Designing a minibinder against a bacterial hemerythrin domain-containing protein

Target sequence: MKRERYLRDLSSEHHQALGLAREISTRVAEAVNFPALCDRVRSVFTTELTPHFVFEEQVILPELARLGESELVARTLKEHRQLRELVARLDENSALDEFAQLLKAHVRFEERTLFAVCQERFDAQAIAAIEKRSTQN

Starting binder, 84 residues: GTPLIILVANFRTYVARLEAYIRMLERAIRETRSKVNLKALKAEKAEELIVLAEAKDQLADLEADLAEKIRRYIAGEGPLSDIV

Folding the sequences together gives this model.
Amino acid sequence: MKRERYLRDLSSEHHQALGLAREISTRVAEAVNFPALCDRVRSVFTTELTPHFVFEEQVILPELARLGESELVARTLKEHRQLRELVARLDENSALDEFAQLLKAHVRFEERTLFAVCQERFDAQAIAAIEKRSTQN
Amino acid sequence: GTPLIILVANFRTYVARLEAYIRMLERAIRETRSKVNLKALKAEKAEELIVLAEAKDQLADLEADLAEKIRRYIAGEGPLSDIV
Repeated sequence: MKRERYLRDLSSEHHQALGLAREISTRVAEAVNFPALCDRVRSVFTTELTPHFVFEEQVILPELARLGESELVARTLKEHRQLRELVARLDENSALDEFAQLLKAHVRFEERTLFAVCQERFDAQAIAAIEKRSTQN
Repeated sequence: GTPLIILVANFRTYVARLEAYIRMLERAIRETRSKVNLKALKAEKAEELIVLAEAKDQLADLEADLAEKIRRYIAGEGPLSDIV
């Protein structure tokens, strides 16, 4: 599927998120240096994923809600909350793997389903507003 | 947003890293002695191959967009800011 311009930066951030998830899965399988990995995951989450989630929550999801896509909005918000909760408890043995698996599934849902609906249903005014907010951030 | 030429470069890097990850999964599949681990590794490889195919299709679309923007700029029909 061709990615429209207004979603390309978000999709690029999704690629970085998938890279992190794959790194976690590799390091968990190798049982190597979990404290450093947890610190790295917290750092990436704070500096990269949190701004990404906030942009989606403040800019993308309100327009989908206005268009009646309440199930997609609810799933996105739930998965963002679940990822935030997992990051808060990364010191637990299973939390890193749970985070990596949920992050992969969440990104795939956004790319395959959420962004497809955005591209189908957003009109020119919604796109212009999104692009304006992208340049302000 | 990120300049188109940088987005293309980053996407190429992402695809290359995904191909390397799949090769690592293939090696793990050959080397594992656990039937449970083997089944999980094969399921992960199958899903990552689907993701790779999707990523290659999207990269081709992005490369076509960059090529068109470059052609337009050279022809005096589009701005350099569409590219860099």

The site is mostly helical and rich in positive charge. The binder's first helix lies against target Arg8, His15, Leu18 and Arg22, while its second brings acidic side chains to Arg8, Arg22, Lys104, Arg108 and Arg112. All structures and binding effects here are computed, not measured. Each variant is compared with its parent, the best design up to that point.

Carrying Y21I and E48I, the binder is predicted to interact far more weakly than the parent. Binder Tyr21 rests against target Arg22, and binder Glu48 forms salt bridges with Arg22 and Arg108. Isoleucine offers neither a ring nor a charge, but the variant has no reliable pose, and either substitution could be responsible.

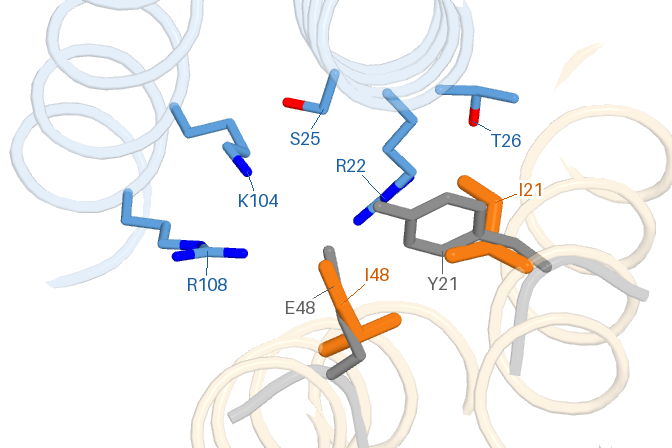
Y21I and E48I overlaid on the parent's pose near target Arg22 and Arg108, with old side chains gray, new ones orange and target residues blue. These views use one predicted model apiece and draw its polar contacts as dashes; a bond that most other predictions lack is treated as absent in the text.

If E44M is applied, predicted binding goes down. Binder Glu44 pairs with target Lys104, whereas the neutral methionine finds no lasting partner. A hydrogen bond gained between binder Gln58 and target Ser11 apparently does not compensate.

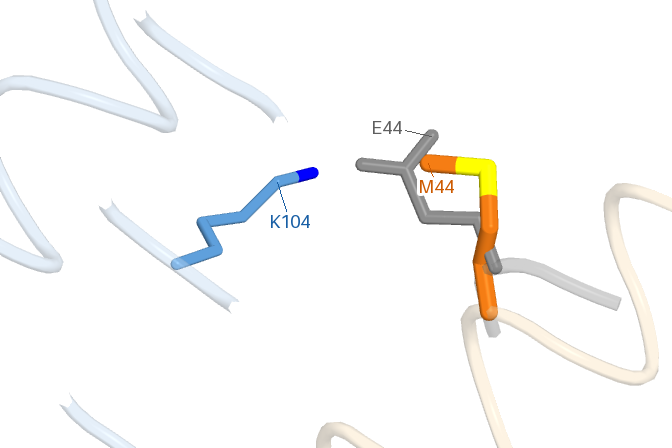
E44M beside target Lys104.

The interface with G1A and E47R is likely worse than the parent's. Binder Gly1 only grazes target Asp9, and alanine makes no stable contact. Binder Glu47 bridges to target Arg108 and Arg112, but the variant docks differently, with Arg47 against target Val54. Charge repulsion is a plausible cause, though the substitutions are not separated.

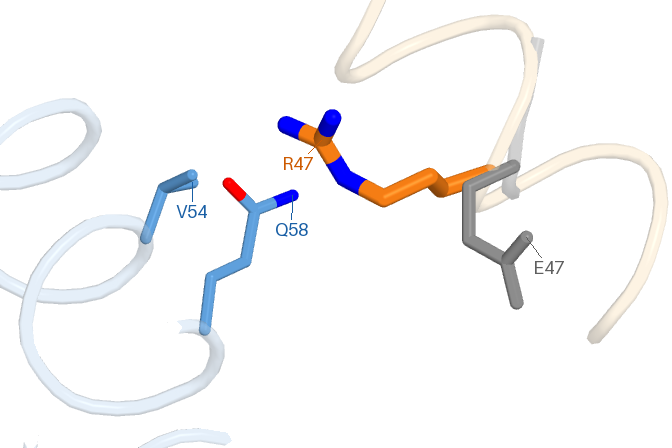
E47R near target Val54 and Gln58, with the parent overlaid on the variant's pose.

With L7R and Y21L, the modelled interaction is far weaker. In the parent, binder Leu7 and Tyr21 lean on target Arg8 and Arg22 respectively. The variant puts a positive charge by Arg8 and removes the ring by Arg22, and with no dependable pose the blame cannot be divided.

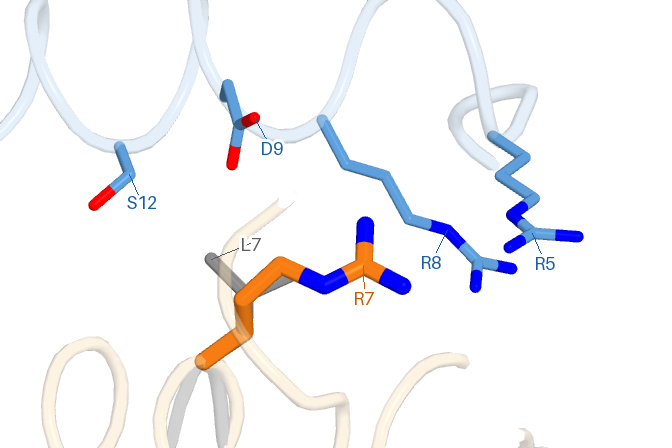
L7R overlaid on the parent's pose near target Arg8 and Asp9.

Apply G1D and binding is expected to fall. Where binder Gly1 merely brushes target Asp9, the aspartate sets one negative charge near another, which probably costs more than any attraction to the site's arginines.

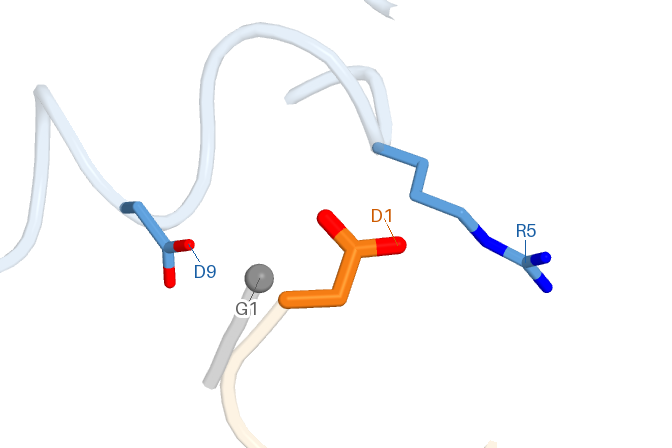
G1D near target Arg5 and Asp9.

For T2L with E48N, the interface is likely far worse. Binder Thr2 loses its hydrogen bonds to target Asp9, and position 48 its salt bridges to Arg22 and Arg108. Neither replacement holds a contact, and the pose shifts, taking binder Leu7 and Leu62 off target Arg8.

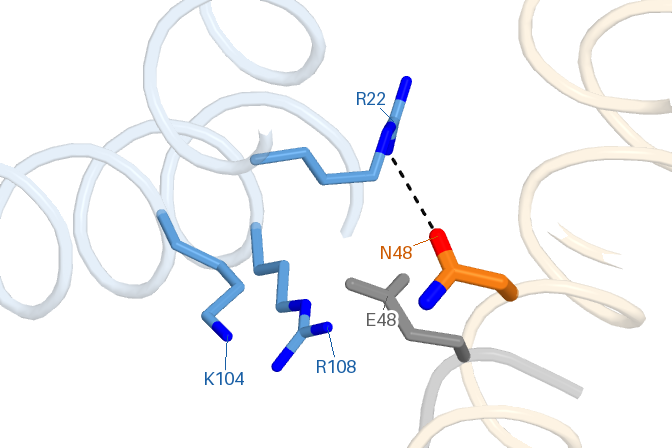
E48N near target Arg22 and Arg108.

Carrying L7D, the binder is predicted to interact far more weakly. An aspartate might seem a natural partner for target Arg8, yet no convincing pose emerges. Since both charges have now appeared at binder position 7 in much weaker variants, I infer that leucine's nonpolar packing is what suits this spot.

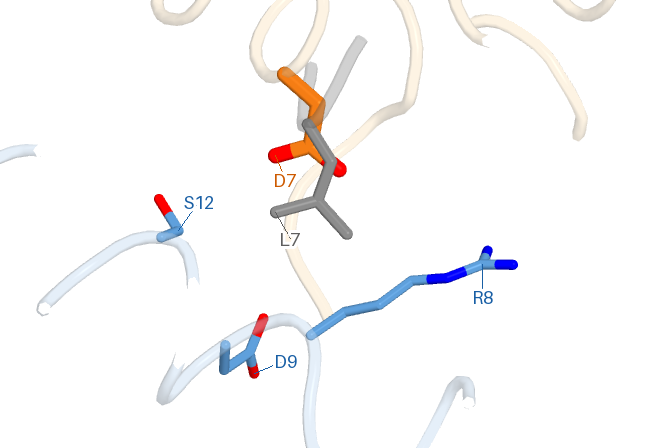
L7D near target Arg8, Asp9 and Ser12.

With L18F applied, predicted binding stays about flat. Phenylalanine at binder position 18 lies against target Arg22 just as leucine does, so either hydrophobe seems adequate. Hydrogen bonds gained elsewhere, to target Ser11 and His15, bring no clear benefit, and the starting design remains the parent.

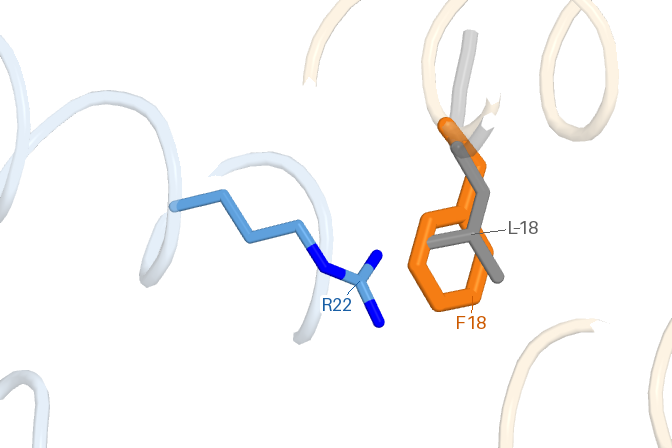
L18F beside target Arg22.

The interface with V51D and D61E is likely far better, and this variant becomes the parent. Binder Val51 only packs against target Arg108, while Asp51 forms salt bridges with Arg22, Arg108 and Arg112. Binder Glu61 touches target Lys2 as the aspartate did, and binder Phe11, Glu48 and Glu54 add packing. A carboxylate amid clustered arginines is the likelier explanation, although this pair alone cannot establish that.

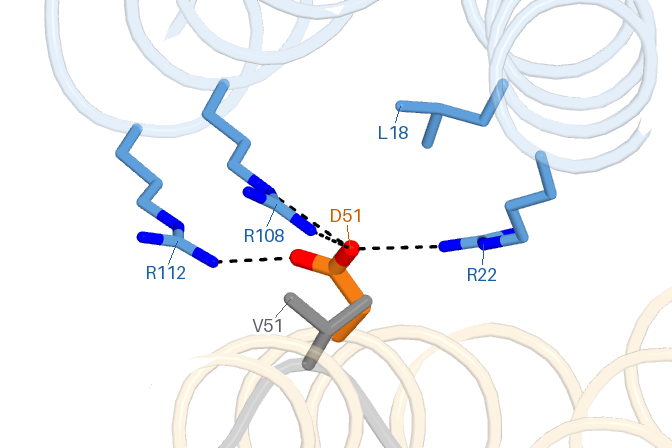
V51D among target Arg22, Arg108 and Arg112.

Carrying I50E and E54D, the binder roughly matches the new parent in predicted strength. Binder Ile50 scarcely reaches target Arg112, whereas Glu50 packs and forms a salt bridge there. The shorter Asp54 gives up the bridge Glu54 made to that same arginine, so the effects may cancel. Neither is kept.

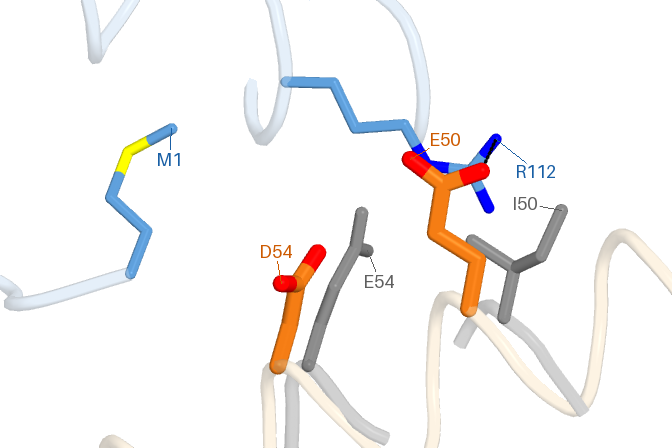
I50E and E54D near target Arg112 and Met1.

If D51N is applied, predicted binding drops sharply. Asparagine is nearly aspartate's shape but neutral, and the salt bridges from binder position 51 give way to a hydrogen bond with target Arg112. The added packing by binder Phe11, Glu48 and Glu54 also goes. This single substitution is good evidence that the charge at 51 matters.

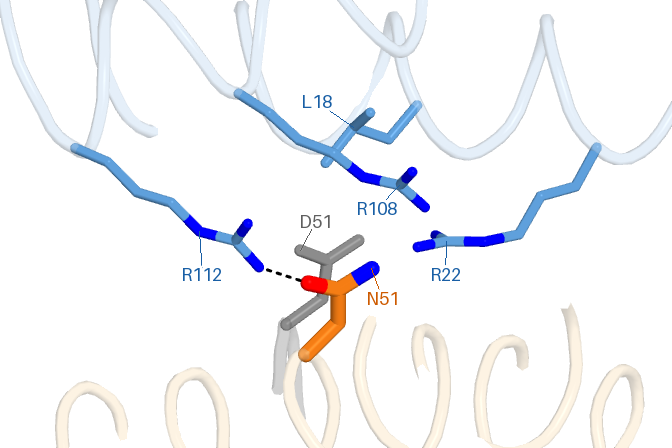
D51N among target Arg22, Arg108 and Arg112.

With E48L and Q58Y, the interface is likely far worse. Binder Glu48 can no longer bridge target Arg22 and Arg108, and a bulky ring replaces binder Gln58 beside target Arg3. The pose is too uncertain to read. Every variant lacking Glu48 has fared much worse, though always with another substitution present.

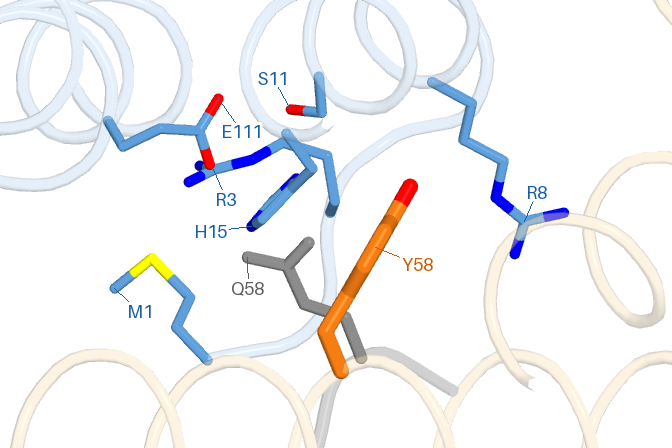
Q58Y near target Arg3, His15 and Glu111.

Carrying T2I and R33K, the binder is expected to interact about as well as the parent, which stays. Binder Ile2 keeps the backbone hydrogen bond to target Asp9 and trades threonine's other hydrogen bond for packing. Binder position 33 has no lasting target contact either way. The hydroxyl of Thr2 thus looks dispensable, pointing suspicion toward E48N in the earlier T2L pair.

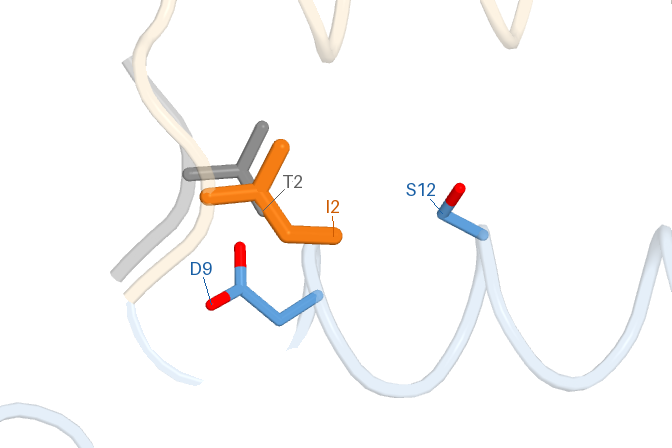
T2I near target Asp9 and Ser12.

Apply E47W and predicted binding goes down steeply. Tryptophan packs against target Arg108 and Arg112, but the salt bridges of binder Glu47 are gone. As with E47R, the result suggests that this position needs a negative charge, for which extra surface is no substitute.

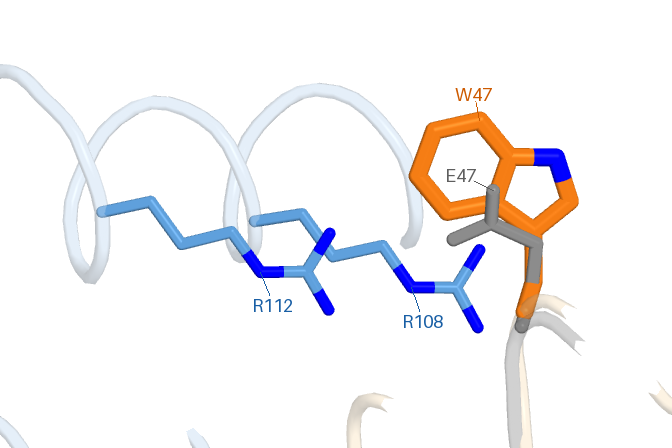
E47W beside target Arg108 and Arg112.

The interface with A55L is likely better, making this variant the parent. Binder Ala55 has no stable target contact, while the longer leucine reaches target His15, plausibly filling a gap beside its ring. Binder Tyr14 also trades contacts with target Leu18 and Arg22 for packing and hydrogen bonds at Ser12, which may contribute.

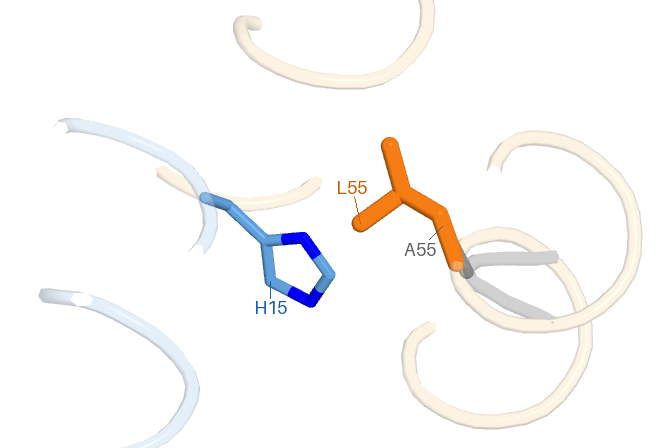
A55L beside target His15.

Carrying I50A and E54D, the binder about matches this parent in modelled strength. Binder Ile50 now packs on target Arg112 and Glu54 bridges to it, but both shorter replacements hardly reach it. The contacts do not explain the tie, though perhaps Glu47 and Asp51 already satisfy that arginine. The parent stays.

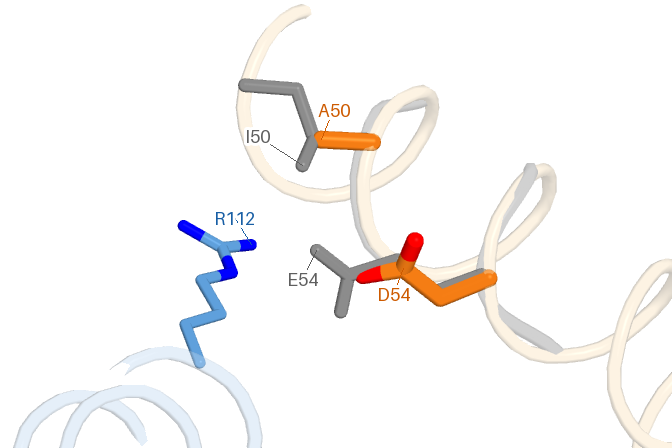
I50A and E54D near target Arg112.

If E61M is applied, predicted binding is about unchanged, and the substitution is not kept. Methionine at binder position 61 lies against target Lys2 just as glutamate does. Charge seems unimportant here, which favors V51D as the main source of the earlier gain.

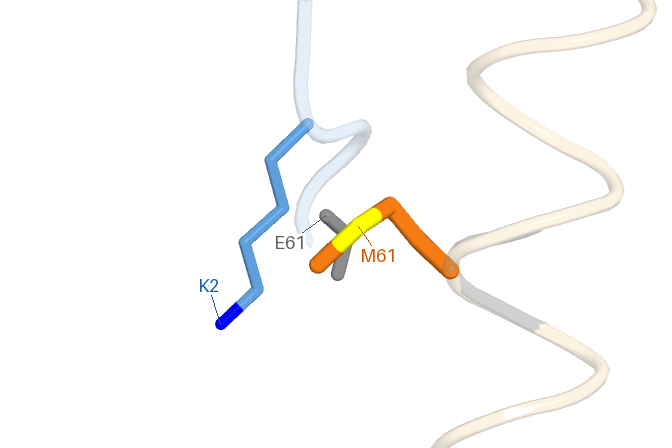
E61M beside target Lys2.

The best design overall carries V51D, A55L and D61E, with a confidently modelled interface and predicted binding far better than the start's.

Final binder: GTPLIILVANFRTYVARLEAYIRMLERAIRETRSKVNLKALKAEKAEELIDLAELKDQLAELEADLAEKIRRYIAGEGPLSDIV

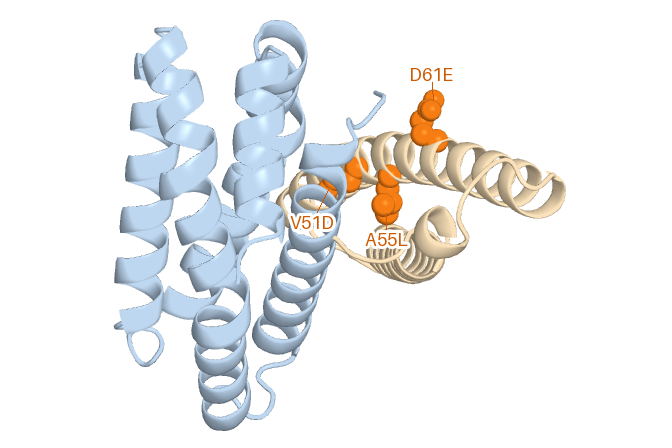
The final complex, with the target pale blue, the binder pale orange and side chains that differ from the start as orange spheres.

Above all, the predictions favor acidic side chains on the binder's second helix, facing target Arg22, Lys104, Arg108 and Arg112. Asp51 and Glu47 have the strongest support, Glu44 helps, and Glu48 looks important, though it is never changed alone. They also favor nonpolar packing from binder Leu7 on target Arg8 and Leu55 on His15. Binder Tyr21 is probably worth keeping against Arg22, with the same caveat as Glu48. Position 18 accepts leucine or phenylalanine, and positions 2, 50, 54 and 61 tolerate some change.

The predictions argue against neutralizing or reversing the key acids, and against adding acids indiscriminately. Even on this positive surface, aspartate is disfavored at binder position 1, next to target Asp9, and at position 7, where it displaces a packing leucine.